The target is a DUF721 domain-containing protein from Candidatus Kuenenbacteria.

Target sequence: MFFTPINSILNKKFRDSPLAERITASLVCEEFDKIMFAVFGEKIVHKAQAMYLNNSVLTIASLSPIISQEIKLHELELIDKVNRKFQGEIVKRLRLLI

Starting antibody Fv, numbered sequentially along each chain: VH: QVQLQQSAAELARPGASVKMSCKASGYTRKLYLMHWVKQRPGQGLEWIGYILHGFGLTEYNQNFKDKTTLTADKSSSTAYMQLNSLTSEDSAVYYCARDHMLDVDIYWGQGTLVTVSA VL: DIVLTQSPASLAVSLGQRATISCRASESVDSDGESWLNWFQQTPGQPPKLLIYGASNLASGVPARFSGSGSGTDFSLNIHPMEEDDTAMYFCQQSSVDSNTFGGGTKLEIK

This is the structural model for those sequences.
């Protein structure tokens, strides 16, 4: 099996399917959590998690106002990093869940 | 760092079933494709199918659709393949291979030898 | 079903020389400007290892003496210079449709 850019997989194998949206959202959430760990280090672990992606808005659950503020301060950087992985503007903004 | 550990070799009689496992460790990803590949002794490779770990979605090679069942246990990072109605044609090494849609690397298990003998 | 035919089935190459392995597909493996053809190396007793993906891209950790080329139905794997560690089986593989197929393999040896 060959790894293929995510756009090709979603457009070819899962196109026009509700499952494609669920798979995409799961991949975005997983990748975003990895990006948060890379940017913030261990202080983010167990204190924030990407929950779901809907209409290009990625919702983040956070247990700490301090962590929420740090995520907001880096919002453009975090969005840029995840969008590069998906070769498109898959996330347009973050929403922090209280 | 990524490691796939497959279950031990199986010796079975014709008509029986065997179920083998492939356990992933060293991963930070929860969503990935686990492929299964057959290799008969001294022969080439046949793709059996995959399971999308995390979602349970499967896709099979048509030639294996009635022969195999792919499952996974999300909590243990373990994928399973069951071979049914064994014949001597099923004697082979079976590999699992992890593929991720965002990575270029493919990781392989060490293989599980299945021997079907009367 | 896309059938992949490798040639030659067996090849012996002197150290330092060039080895070339061919893979021909019964139908095009191109889609959306990409060739969905990969090359794998397998040494005895080991699982396969990815060498080349998308016809020409080197997989991580693969030496630059490996190269791939081609598009559509005709593809080649090139090894130059040949080294002792390159003695192995080589397989092409396609994933351009909802199935995956492998070539029959090429045994590469030191002459």
């Amino acid at each position: 099996m060959f790894f293929t850019p995510i756009n090709s997989i979603l457009n070819k194998k899962f196109r026009d399917s509700p499952l494609a949206e669920r798979i995409t959202a799961s991949l975005v959430c997983e990748e975003f959590d990895k990006i948060m760990f890379a940017v913030f280090g261990e202080k983010i672990v167990h204190k924030a998690q990407a929950m779901y992606l809907n209409n290009s808005v990625l919702t983040i659950a956070s247990l700490s106002p301090i962590i929420s503020q740090e995520i907001k301060l880096h919002e453009l950087e975090l969005i840029d990093k995840v969008n590069r992985k998906f070769q498109g503007e898959i996330v347009k903004r973050l929403r922090l869940l209280i | 760092q990524v490691q796939l550990q497959q279950s031990a070799a199986e010796l079975a009689r014709p008509g029986a079933s065997v179920k083998m496992s492939c356990k992933a460790s060293g991963y930070t990803r929860k969503l990935y494709l686990m492929h299964w590949v057959k290799q008969r002794p001294g022969q080439g490779l046949e793709w059996i199918g995959y399971i999308l770990h995390g979602f349970g979605l499967t896709e099979y090679n048509q030639n294996f659709k009635d022969k195999t069942t792919l499952t996974a246990d999300k909590s243990s990072s373990t994928a399973y393949m069951q071979l049914n109605s064994l014949t001597s044609e099923d004697s082979a090494v079976y590999y699992c291979a992890r593929d991720h849609m965002l990575d270029v690397d493919i990781y392989w298990g060490q293989g599980t030898l299945v021997t079907v003998s009367a | 079903d896309i059938v992949l035919t490798q040639s030659p089935a067996s090849l012996a190459v002197s150290l330092g020389q060039r080895a070339t392995i061919s893979c021909r597909a019964s139908e095009s493996v191109d889609s959306d400007g990409e060739s969905w053809l990969n090359w794998f190396q397998q040494t005895p007793g080991q699982p396969p290892k990815l060498l080349i993906y998308g016809a020409s891209n080197l997989a991580s950790g693969v030496p630059a003496r490996f190269s791939g080329s081609g598009s559509g139905t005709d593809f080649s794997l090139n090894i130059h210079p040949m080294e002792e560690d390159d003695t192995a089986m080589y397989f092409c593989q396609q994933s351009s449709v909802d199935s995956n197929t492998f070539g029959g393999g090429t045994k590469l040896e030191i002459k």

Nothing here is measured: the structures and all effects on binding are a model's predictions.

## Trial 1: four loop positions

VH T28W, L31E and M101V, with VL D32W, are expected to hurt badly. The mutant has no reliable modelled pose, so only the old contacts offer clues. VH L31 and M101 both lie against target L27, and VL D32 forms a salt bridge with target K12. Adding charge beside a hydrophobic patch, shortening a packing residue or removing that bridge could each contribute.

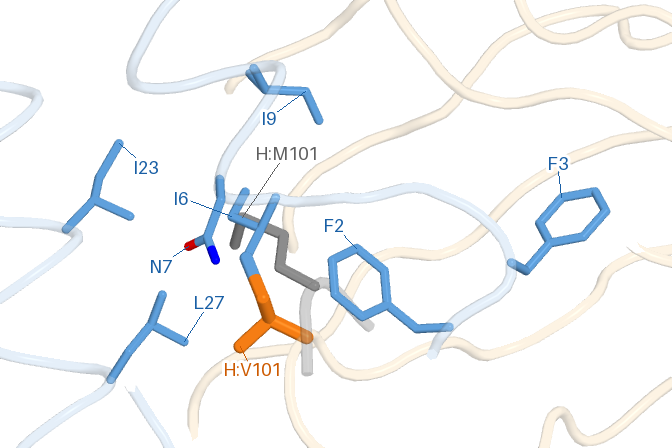
VH M101V near target I6, I9 and L27, with the old side chain gray, the new one orange and target residues blue. The close-ups each come from a single predicted structure, whose polar contacts are dashed; the discussion ignores those that don't recur across predictions.

## Trial 2: across the VH loops

Combining VH L31T, L57F, M101F and V104W is computed to be favorable, and all four carry forward. VH T31 keeps leucine's packing on target L27 and hydrogen-bonds to S26 and E30, plausibly suiting a spot that is partly polar. The new rings meet hydrophobic partners: VH F57 on target F14, VH F101 on target I6 and L27, and VH W104 on target F3. No single mutation can claim the gain.

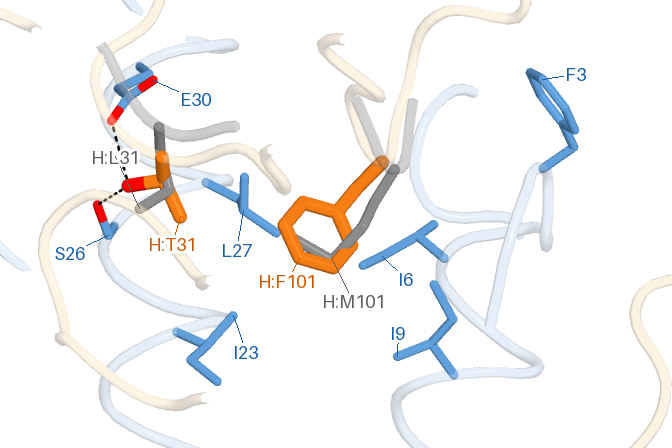
VH M101F and L31T with target I6, I23, S26, L27 and E30.

## Trial 3: VH 101 and VL 31

VH F101I with VL S31D is computed to be about neutral, so neither is kept. The isoleucine retains target I6 and trades L27 for I9, while VL D31 turns a hydrogen bond to target K12 into a salt bridge. Both may be tolerated, or a gain may cancel a loss.

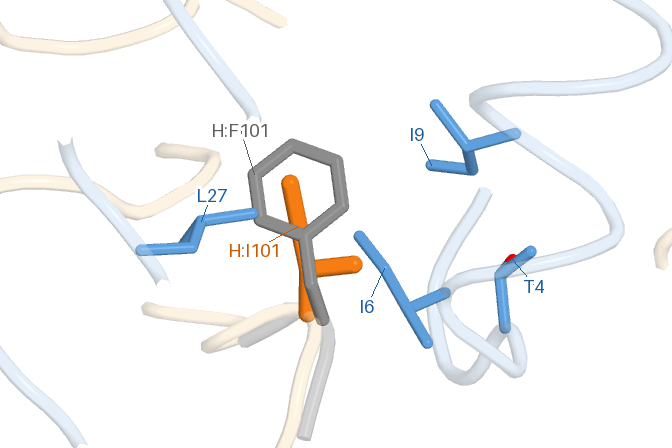
VH F101I among target I6, I9 and L27.

## Trial 4: VH 30 and 101

Against the best design so far, VH K30E and F101W are expected to hurt. The tryptophan adds target M1 and I9 to its partners, so lost packing is no obvious explanation. VH 30 keeps its backbone hydrogen bond to target E30 but now puts a negative charge beside that glutamate, and repulsion is a plausible cost.

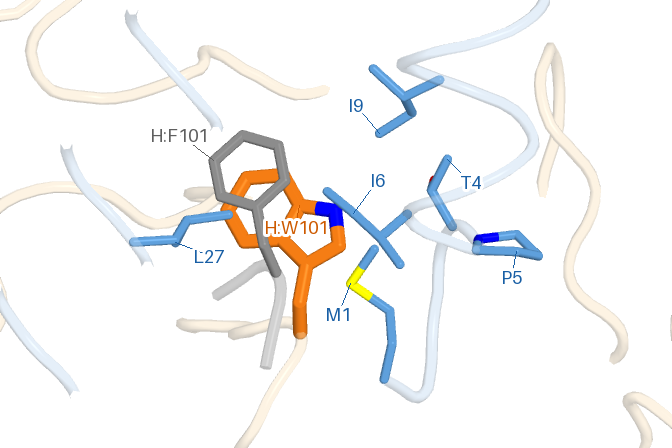
VH F101W with target M1, I6, I9 and L27.

## Trial 5: VH 55 and VL 38

The pair VH F55G and VL N38T is computed to be strongly unfavorable, and no dependable pose emerges. VH F55, in CDR-H2, rests on target L19, R22, I23 and S26, whereas VL N38 only grazes target F2 and F3. Removing the ring from that helical surface is the likelier cause.

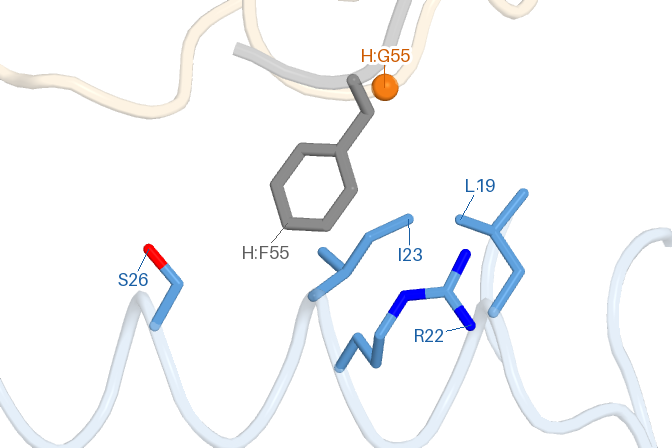
VH F55G beside target L19, R22, I23 and S26.

## Trial 6: VH 54 and VL 100

VH G54K and VL N100E are expected to help, and both are kept. Where glycine has no lasting contact, VH K54 hydrogen-bonds to target S26 and forms a salt bridge with E30, a natural fit for this acidic spot. VL 100 loses its faint touch on target F2, while the backbone of VL S96 gains a hydrogen bond to target K12.

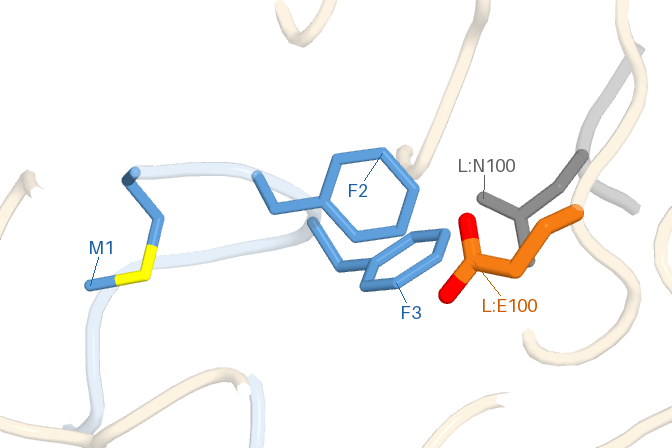
VL N100E near target M1, F2 and F3.

## Trial 7: VH 29 and VL 36

Together, VH R29S and VL W36F are computed to be favorable and join the best design so far. The arginine pairs with target E31 but also crowds the positive K34 and K85. Serine sheds both attraction and repulsion and hydrogen-bonds to target E30, perhaps a good trade. VL F36 keeps target S8 and lets go of P5.

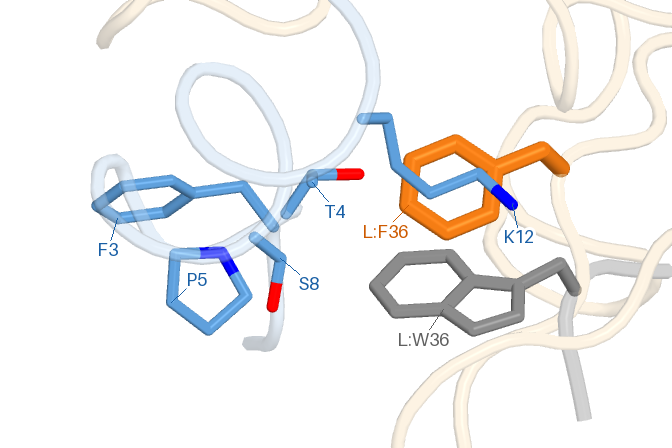
VL W36F alongside target P5, S8 and K12.

## Trial 8: VH 101 and VL 57

VH F101L plus VL N57Q is expected to hurt. In the best design so far, VH F101 now nestles among target I9, L10, F14, I23 and L27. Leucine reaches just I6 and L27, suggesting that it fills this hydrophobic site less well. VL 57 gives up only a marginal contact with target F2.

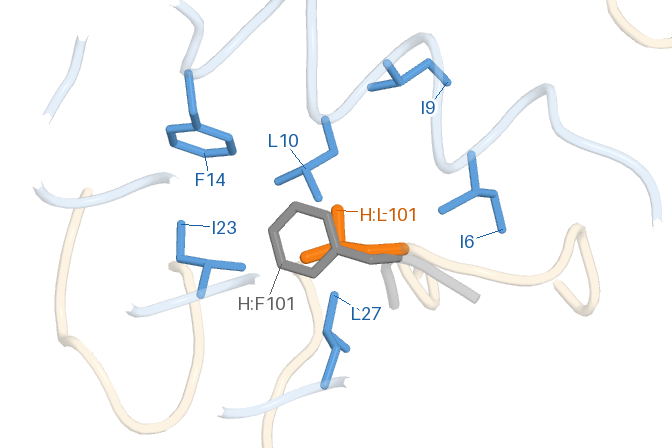
VH F101L among target I6, I9, L10, F14, I23 and L27.

## Trial 9: VH 57 and CDR-L3

VH F57Y, VL V97S and VL D98K are computed to be favorable, and all are adopted. The contacts do not explain why. Tyrosine covers target F14 and L19 as phenylalanine does, VL S97 still just brushes target K13, and VL K98 has no stable partner.

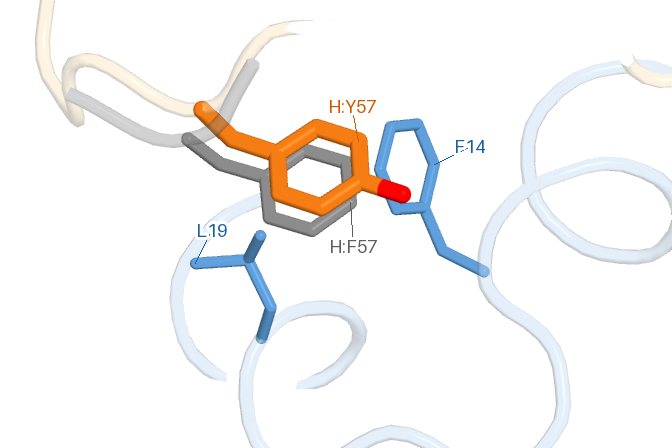
VH F57Y next to target F14 and L19.

## Trial 10: VH 55, 57 and 101

A large unfavorable effect is computed for VH F55T, Y57F and F101M. VH F57 keeps tyrosine's partners, but VH T55 retains only a slight touch on target L19, and VH M101 merely skims the hydrophobic site. VH L102 also loses target L27. Loosening the packing at both VH 55 and 101 probably explains the drop.

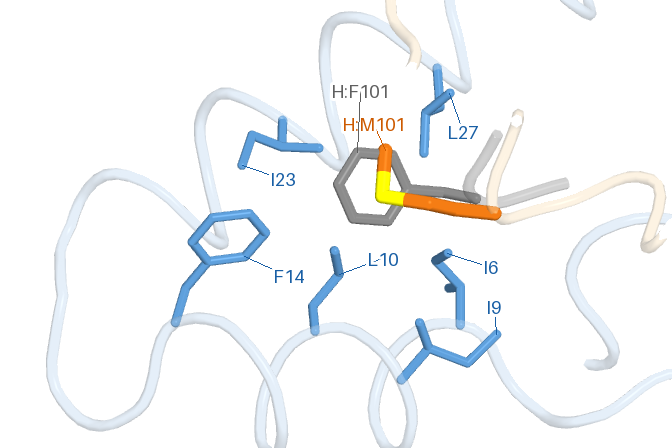
VH F101M with target I6, I9, L10, I23 and L27.

## Trial 11: VH 33, 52 and 103

VH L33I, L52F and D103Y are expected to hurt considerably. VH F52 adds target F14 to its contact with I23, and VH Y103 gains hydrogen bonds to target E31 and K34. However, VH 33 loses its packing on target K13 and F14, and VL F36 comes away from target S8. The new shapes may disturb the existing fit more than their contacts repay.

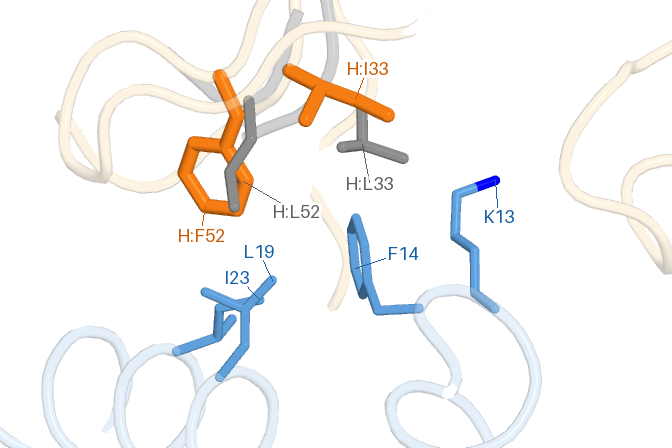
VH L52F and L33I near target K13, F14 and I23.

## Trial 12: VH 57 and VL 36

Little change is expected from VH Y57S with VL F36I, and the best design so far stands. Serine gives up nearly all the packing on target F14 and L19, and isoleucine keeps target K12 but not S8. Neither ring appears essential, although a new backbone hydrogen bond from VL S96 to target K13 may compensate.

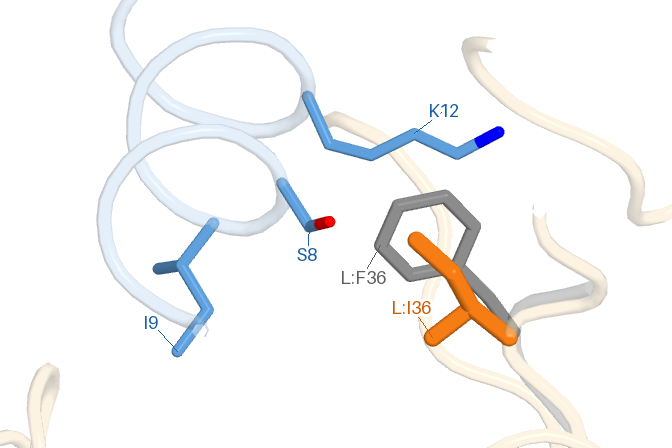
VL F36I beside target S8, I9 and K12.

## Trial 13: VH 29 and 99

VH S29G and D99E are expected to help, and both carry forward. Glycine forfeits the hydrogen bond to target E30, but the longer VH E99 now packs against target I9. Nearby, VH F101 gains packing and a backbone-to-backbone hydrogen bond with target I6, and VH W104 settles on target F3. Although VH L102 loses target L27, CDR-H3 seems better seated overall.

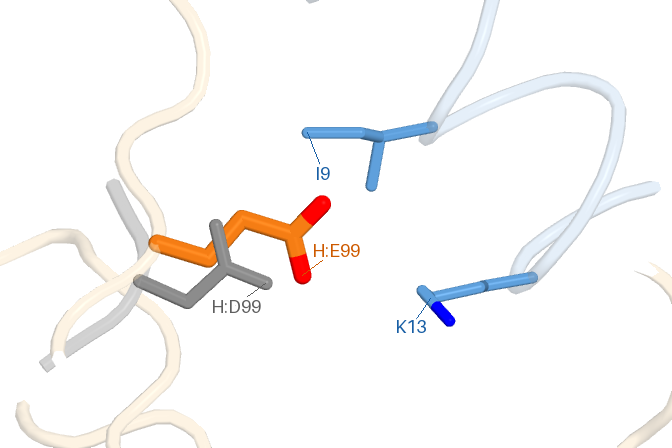
VH D99E with target I9 and K13.

## Trial 14: VH 102 and VL 100

The combination of VH L102I and VL E100Q is computed to be unfavorable. Isoleucine keeps the same partners, target I6, E31 and F86. By this stage VL E100 forms a salt bridge with target K13, which neutral glutamine cannot maintain. Packing also slips between VH Y50 and target K13, VH F101 and target I6, and VH W104 and target F3. Either the lost charge or the altered branching could be responsible.

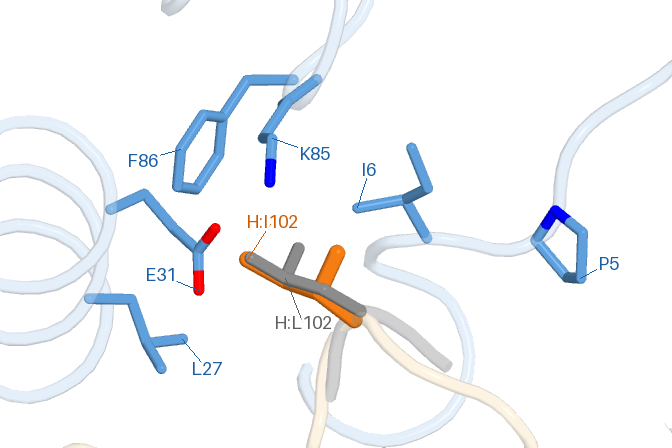
VH L102I near target I6, E31 and F86.

## Trial 15: VH 101 and VL 36

VH F101Y and VL F36L are expected to hurt substantially. Tyrosine picks up target L10 but loses I6, F14, I23 and the backbone hydrogen bond, perhaps because its hydroxyl fits poorly among hydrocarbons. VH W104 leaves target F3 and T4, despite new salt bridges to target K12 and K13 elsewhere. VL L36 keeps only target K12, like the seemingly tolerated isoleucine of trial 12, which points toward the tyrosine.

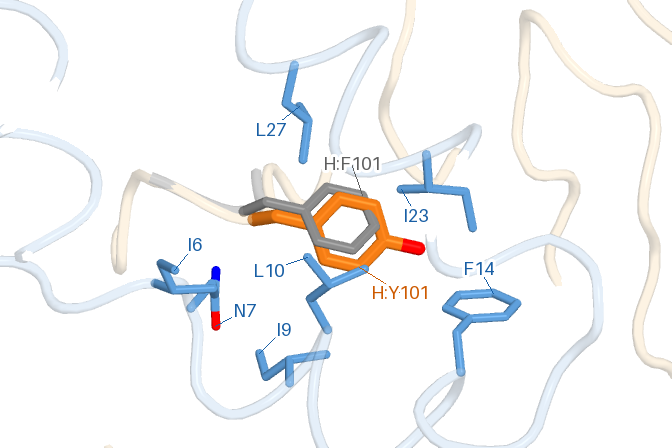
VH F101Y among target I6, I9, F14, I23 and L27.

## The resulting design

The best overall comes from trial 13 and is computed to be far more favorable than the start, with a confidently modelled interface. It carries VH R29G, L31T, G54K, L57Y, D99E, M101F and V104W, plus VL W36F, V97S, D98K and N100E.

Its sequence: VH: QVQLQQSAAELARPGASVKMSCKASGYTGKTYLMHWVKQRPGQGLEWIGYILHKFGYTEYNQNFKDKTTLTADKSSSTAYMQLNSLTSEDSAVYYCAREHFLDWDIYWGQGTLVTVSA VL: DIVLTQSPASLAVSLGQRATISCRASESVDSDGESFLNWFQQTPGQPPKLLIYGASNLASGVPARFSGSGSGTDFSLNIHPMEEDDTAMYFCQQSSSKSETFGGGTKLEIK

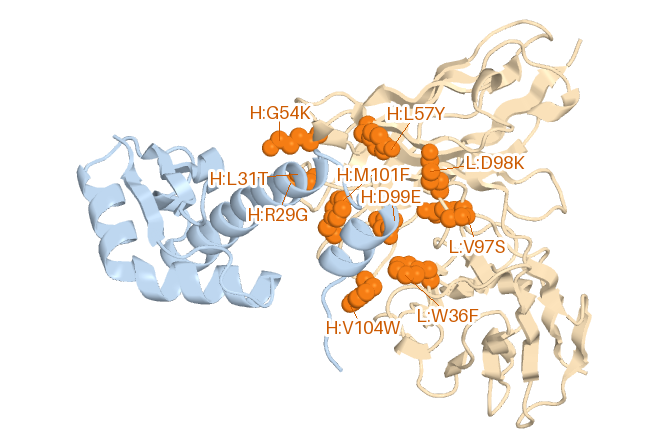
The whole final complex, with the target pale blue, the binder pale orange and side chains that differ from the start as orange spheres.

## What this target wants

Because mutations come in groups, individual preferences are inferences. The predictions favor a hydrophobic center: phenylalanine at VH 101 against target I6, I9, F14, I23 and L27, and another at VH 55 over target L19, R22 and I23. Leucines at VH 33, 52 and 102 support these rings, and VH W104 covers target F3, T4 and P5.

Around that center, they favor polar partners for target S26 and E30, as with VH T31 and K54, a small residue at VH 29, and acids at VL 32 and 100 for target R15 and K13. VH 57 and VL 36 look more forgiving.

The predictions argue against shrinking VH 55, placing acids near target E30, or neutralizing VL 100. At VH 101, only isoleucine appears in a design that matches its phenylalanine counterpart, so even similar side chains are risky there.